Nanobody variants against a Bradyrhizobium DUF2489 protein

The target was a DUF2489 domain-containing protein from Bradyrhizobium, possibly represented here by a single domain.

Target sequence: MSWNQSEVIAARQIIIGTAKGILSGSVSPVEGARAIARSSFKARLEDDPDILPFVGIASETESLPLGRERAHWQAQALADLQGKIDKSQAWALTVASTHCQSLVTRSGCLMRWPDG

Starting nanobody (VHH): DVQLVESGGGLVQPGGSLRLSCAASGFTPDIHFMSWFRQAPGKEREFIGAIIGISDFAYYADSEKGRFTISRDNSKNTLYLQMNSLRPEDTAVYYCAADSRAGSSFFTPHFYWGQGTLVTVSS

Co-folded model of the target and the binder:
Amino acid sequence: MSWNQSEVIAARQIIIGTAKGILSGSVSPVEGARAIARSSFKARLEDDPDILPFVGIASETESLPLGRERAHWQAQALADLQGKIDKSQAWALTVASTHCQSLVTRSGCLMRWPDG
Amino acid sequence: DVQLVESGGGLVQPGGSLRLSCAASGFTPDIHFMSWFRQAPGKEREFIGAIIGISDFAYYADSEKGRFTISRDNSKNTLYLQMNSLRPEDTAVYYCAADSRAGSSFFTPHFYWGQGTLVTVSS
């Protein structure tokens, strides 16, 4: 497997693993959508109908501080945003759940890489 | 620029343990995932597993039998691979990989690879 093939398979593994994490509750839907969206071009799945909803979630929620950028916010500002964050996570789950299930079901097909 | 440096490889007897580290530098916003791969001599590279997002959620390839544990120390941007009950077929170069949002837009991810660290399992 070339480095390029390794990168495609890695990106697809990340997408499938993230989808499983969203469904199990181990990965927040908004953070998971960001990871899936970022991986979609490398995975060669950028036009897949089960991927496009995650791109939409990532775009709609891009301003929400969920990672290390929270350290640059005042504590009260983060507390004031918590209601919006919670609503966005709930909304993202309603959009994502069917597509996460589809990606997991399709995972065998998505992981097949032709012998080189 | 972004660098990933693996360490901790070496020679170990069957049944032994090793802990691999991957030190990440040059990453300055959150890493969306970090992962481990390996490539045995004459074989294709294979995915071992990844840590996804900012959580401690680890995902392992279906072929993984639970002998390996992936963890991350986000305060030091370091990924670990704990390998137990090692067998000769685990002999490989082990690679760390990461997707980083290093100051770019959300949709311009860059996939980074380390140089690899050799693990030899032999009696």

The site was largely helical. It combined an uncharged patch around target A10, I14, G17, G21 and V27 with a basic region that included R34, R38 and the loop residue R68. The structures and binding effects described here, however plausible, were computed and not measured. Each design mutated the binder and was compared with the parent sequence, meaning the best design up to that point.

1. D30W, in CDR1, was disfavored by the calculation. The aspartate had lain against target R68, forming a salt bridge and a hydrogen bond to its backbone, despite the like charge of target E69 nearby. The variant could not be placed reliably, so loss of the charge pair and the bulk of the indole remained only possible causes.

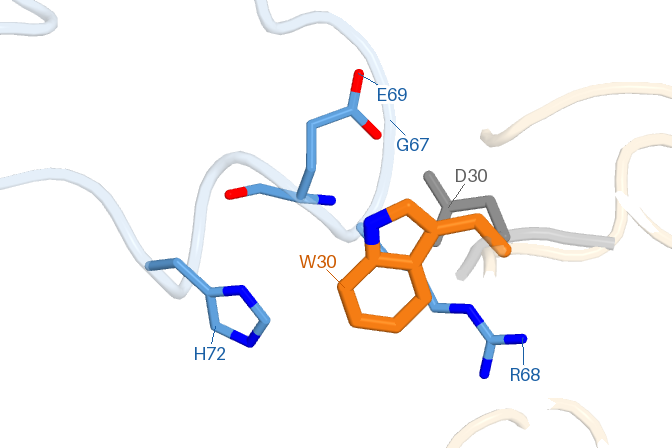
D30W near target G67, R68, E69 and H72, with the old side chain in gray, the new one in orange and target residues in blue. The close-ups each come from a single predicted structure, whose polar contacts are dashed; a bond that most other predictions lack is treated as absent in the text.

2. F33Q, also in CDR1, gave a predicted loss. The phenylalanine had rested against target I14, a hydrophobic pairing that a polar amide would probably reproduce poorly. No dependable model showed where the glutamine went.

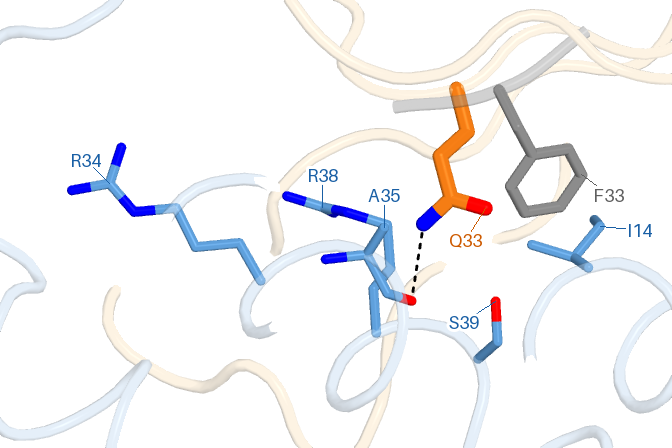
F33Q with target I14, R34, A35, R38 and S39.

3. The calculation strongly disfavored D30T. Threonine could not supply the charge that had paired with target R68, and the binding geometry became uncertain. With both a small and a large neutral residue losing ground, charge seemed more important here than size.

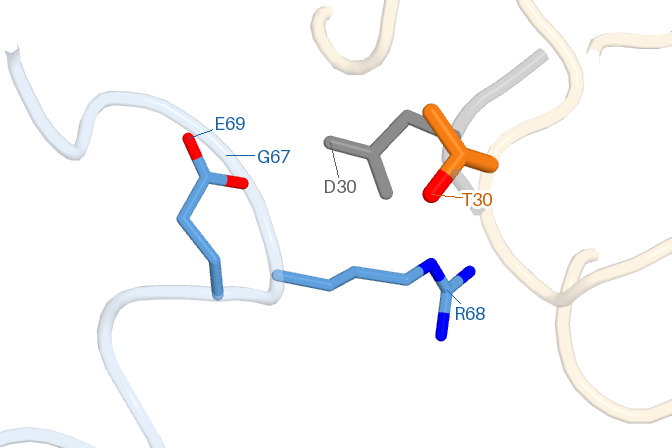
D30T beside target G67, R68 and E69.

4. F106Y, in CDR3, brought a predicted loss. The parent's ring had contacted target A37 and A58. An added hydroxyl may have been hard to accommodate against these small nonpolar side chains, though the modelled complex was too uncertain to confirm this.

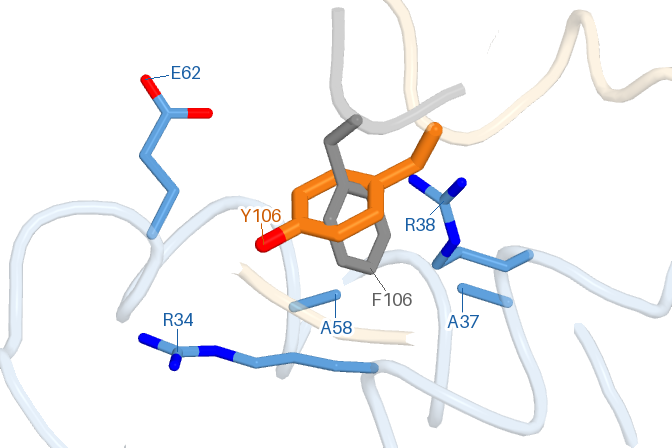
F106Y among target R34, A37, R38, A58 and E62.

5. S105D, next door in CDR3, was disfavored by the calculation. The serine had only grazed target R38, and the variant had no trustworthy placement. An acid near an arginine might have seemed suitable, and the contacts did not explain the result.

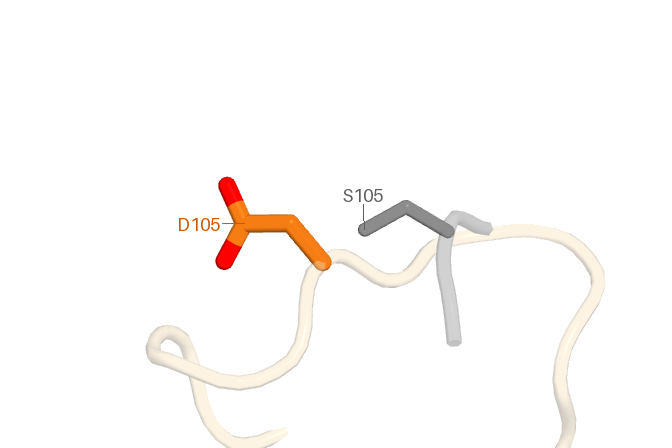
S105D, with no target residue close enough to be drawn.

6. For F57I, in CDR2, the prediction was a loss. The phenylalanine had covered target G21, S26 and V27. A shorter, branched side chain probably could not span the same surface, although its own contacts could not be established.

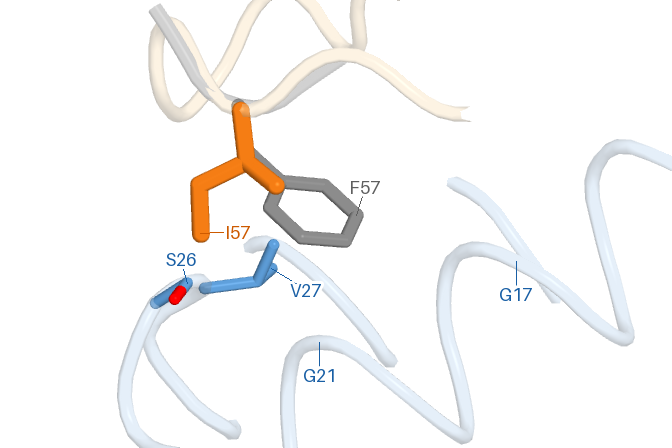
F57I laid onto the earlier design's pose, with target G17, G21, S26 and V27.

7. H32V/P109Y, spanning CDR1 and CDR3, was disfavored by the calculation. Both original residues had leaned on target R38, with the histidine also hydrogen-bonding to it. The variant yielded no reliable complex. Removing that bond or the proline's restraint on the loop could have mattered, but the two effects were not separable.

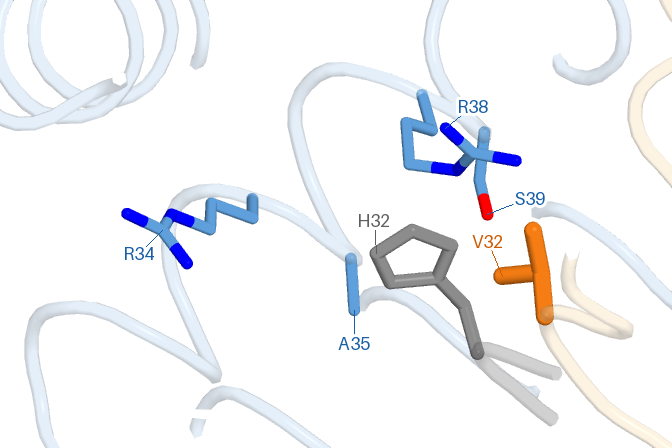
H32V with target R34, A35, R38 and S39.

8. F106P produced a large predicted loss. It removed the ring that had met target A37 and A58, and the binder's placement became doubtful. Proline also restricts the backbone, so a distorted CDR3 might explain why it fared worse than tyrosine.

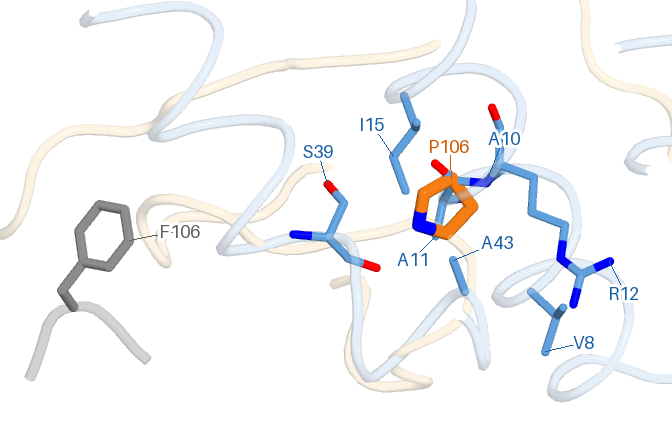
F106P laid onto the earlier design's pose, with target residues including A10, A11, I15 and S39.

9. R101D, in CDR3, was favored by the calculation and became part of the parent sequence. The arginine had pressed against target R38, close to the positive charges of both that residue and target R34. Aspartate replaced this likely repulsion with a salt bridge to R38, and binder I54 gained contact with target R68. The charge reversal apparently outweighed the loss of hydrogen bonds from binder H32 to target R38 and from binder N74 and N77 to target R68.

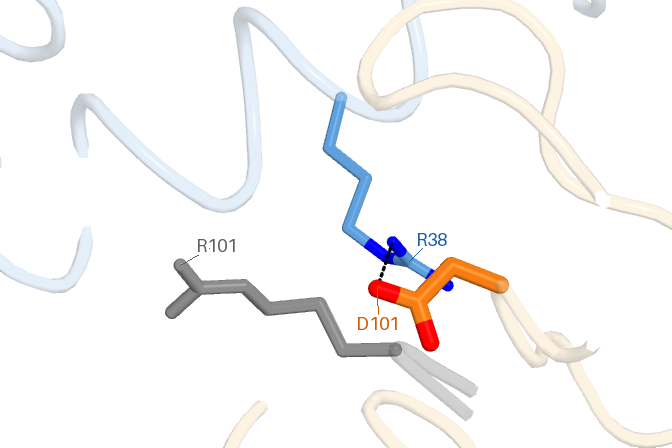
R101D beside target R38.

10. F57N/S100E came out as a predicted loss. In CDR2, asparagine merely brushed target S26, where the ring had offered a broad surface. In CDR3, the serine had been in marginal contact with target R38, and glutamate found no lasting partner. Reduced packing at position 57 would agree with design 6, but either mutation could have contributed.

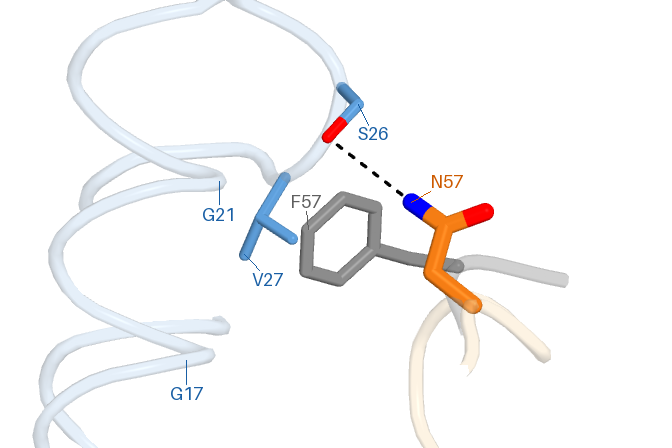
F57N with target G17, G21, S26 and V27.

11. S55I, in CDR2, gave a predicted gain and was carried forward. Serine had scarcely reached target S26 and V27, whereas isoleucine settled against V27 and E31, plausibly burying more nonpolar surface. Binder H32 gained a hydrogen bond to target S39, and binder F33 and F37 gained contacts with target A10 and S6, respectively. In exchange, binder I54 lost its packing against target G67 and R68, as did binder F57 against target S26.

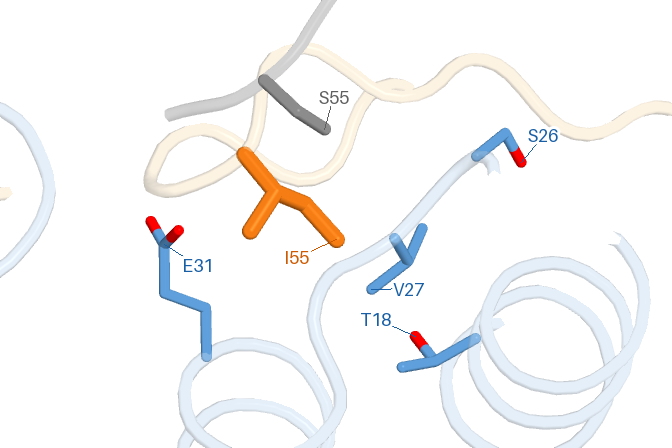
S55I among target T18, S26, V27 and E31.

12. The calculation disfavored F57L. The ring had lain across target G17, G21 and V27, and leucine retained only V27. Binder Y59 shifted its hydrogen bond from target Q13 to T18 and gained packing on I14 and T18, while binder R45 and I54 lost contacts with target M1 and A35, respectively. Glycines leave a shallow, exposed helix surface, which a flat ring probably covered better than any replacement tried.

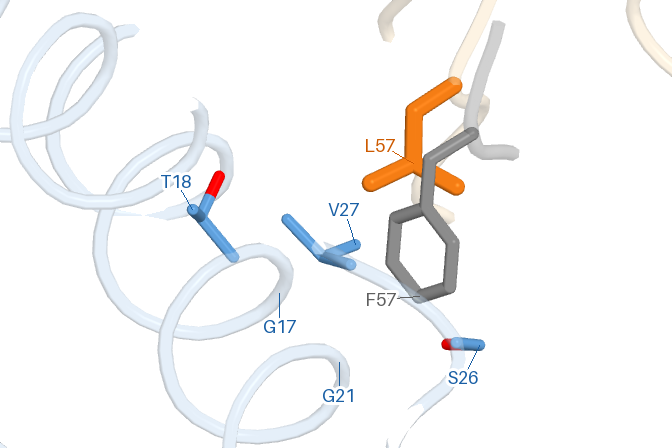
F57L with target G17, T18, G21, S26 and V27.

13. H32V/I52F led to a large predicted loss. The histidine had contacted target A35 and R38 and hydrogen-bonded to S39, while the CDR2 isoleucine had sat against target I14. Neither replacement could be located with confidence. A missing polar contact and crowding by the new ring were both plausible, but neither mutation was tested alone.

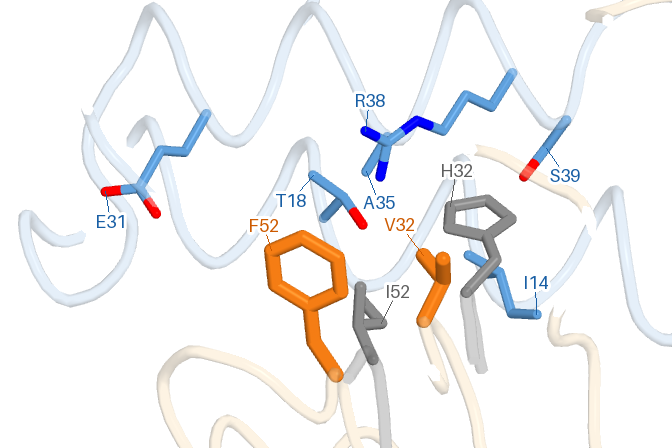
H32V/I52F with target I14, T18, E31, A35, R38 and S39.

14. I52Y was strongly disfavored by the calculation. Tyrosine met target A35 instead of I14, which binder A50 now contacted. Hydrogen bonds disappeared between binder H32 and target S39, and between binder R45 and target M1 and S6. Changes reaching as far as the framework suggested that the larger side chain had shifted the whole interface.

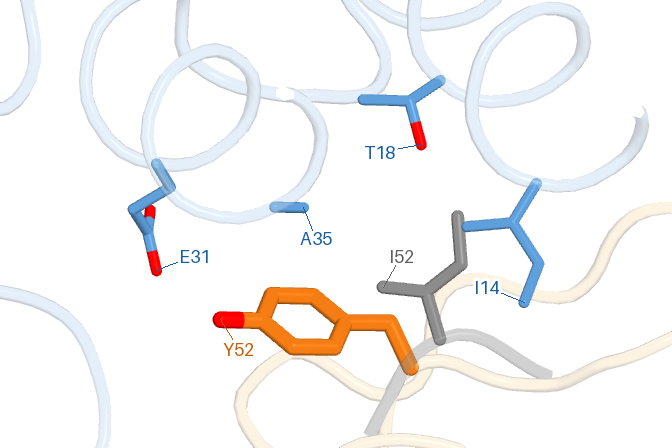
I52Y among target I14, T18, E31 and A35.

15. With P29G/I55L came a predicted gain, and both mutations entered the parent sequence. Position 29, in CDR1, made no persistent target contact before or after. Leucine kept the isoleucine's partners, target V27 and E31, while binder F57 lost contact with target G21. These contacts did not explain the gain, which could have reflected a more flexible loop, a better side-chain fit or both.

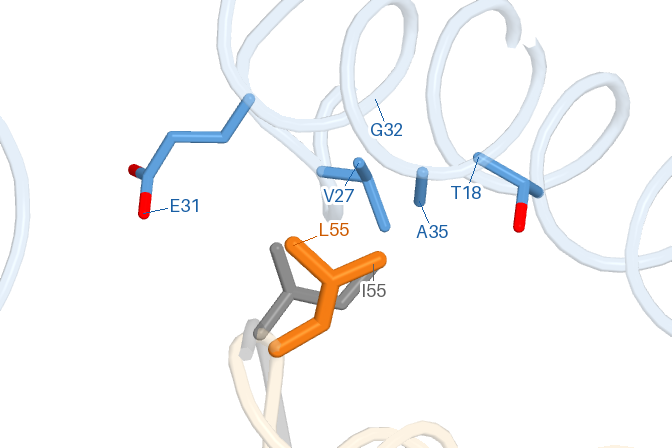
I55L with target T18, V27, E31, G32 and A35.

16. I54L, in CDR2, left the prediction essentially unchanged and was not retained. Isoleucine had only skimmed target E31, and leucine made similarly faint contact with E31, R38 and R68. Binder R72 no longer approached the like charge of target R68, without evident benefit. The position seemed too peripheral to distinguish the two isomers.

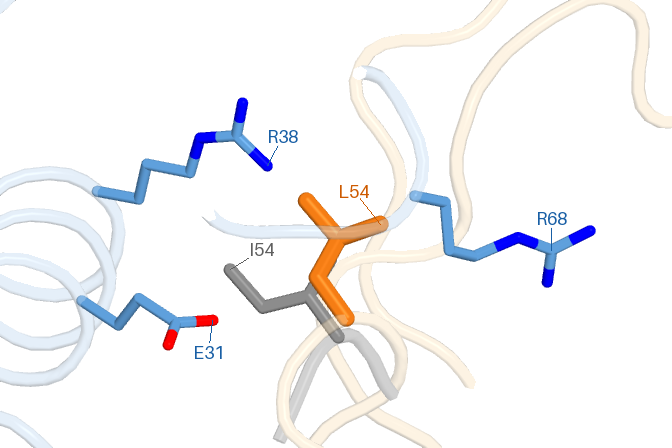
I54L near target E31, R38 and R68.

17. Y59I, in CDR2, was favored by the calculation and was kept. Tyrosine had rested on target Q13 and G17 and hydrogen-bonded to K20. Isoleucine gave up that bond but preserved the packing and extended it to target I14. Binder F57 regained target G21 and S26, and binder D30 formed a salt bridge with target R38. The compact hydrophobic residue may have fitted the helix better and let the neighboring ring settle.

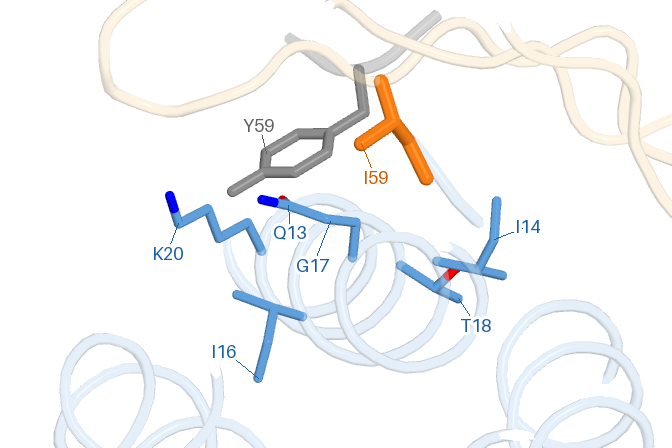
Y59I with target Q13, I14, I16, G17, T18 and K20.

The best design overall was design 17, which carried P29G/I55L's glycine and leucine along with the other retained changes, making it P29G/S55L/Y59I/R101D relative to the start. It showed a large predicted gain over the starting nanobody, and its interface was modelled with confidence.

Final sequence: DVQLVESGGGLVQPGGSLRLSCAASGFTGDIHFMSWFRQAPGKEREFIGAIIGILDFAIYADSEKGRFTISRDNSKNTLYLQMNSLRPEDTAVYYCAADSDAGSSFFTPHFYWGQGTLVTVSS

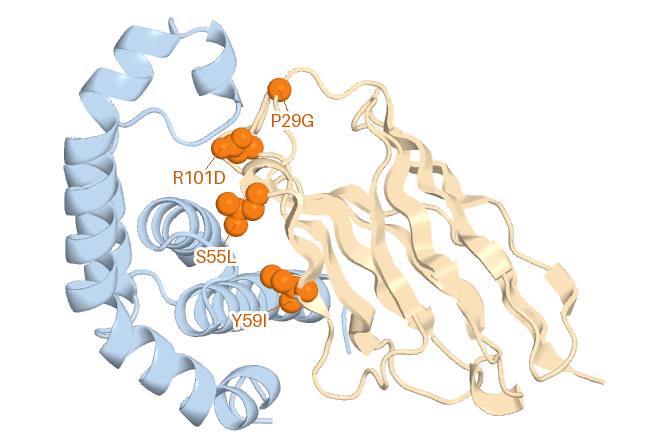
The whole final complex, with the target in pale blue, the binder in pale orange and the side chains that differ from the start as orange spheres.

On the target's uncharged patch, the predictions favored hydrophobic side chains matched closely in shape. These were binder F33 and I52 against target I14, I59 along target Q13, I14 and G17, L55 against target V27 and E31, and an aromatic F57 over target G21, S26 and V27. Binder framework residues F37, R45, F47, Y95 and W113, together with F111 in CDR3, held the target's N-terminal region, though none was varied.

Opposite the target's basic residues, the predictions favored well-placed acids. Binder D30 and D101 both paired with target R38 in the final model, with binder H32 alongside hydrogen-bonding to target S39. The untested binder residues D99 and D62 paired with target K42 and K20, respectively. Extra negative charge was not enough in itself, since the designs with acids at binder positions 100 and 105 were disfavored.

The calculations argued against arginine at binder position 101, neutral replacements for D30, a polar residue in place of F33, a bulky aromatic at 52 and smaller side chains at 57. They also favored keeping F106 over tyrosine or proline, although that residue was not among the final contacts.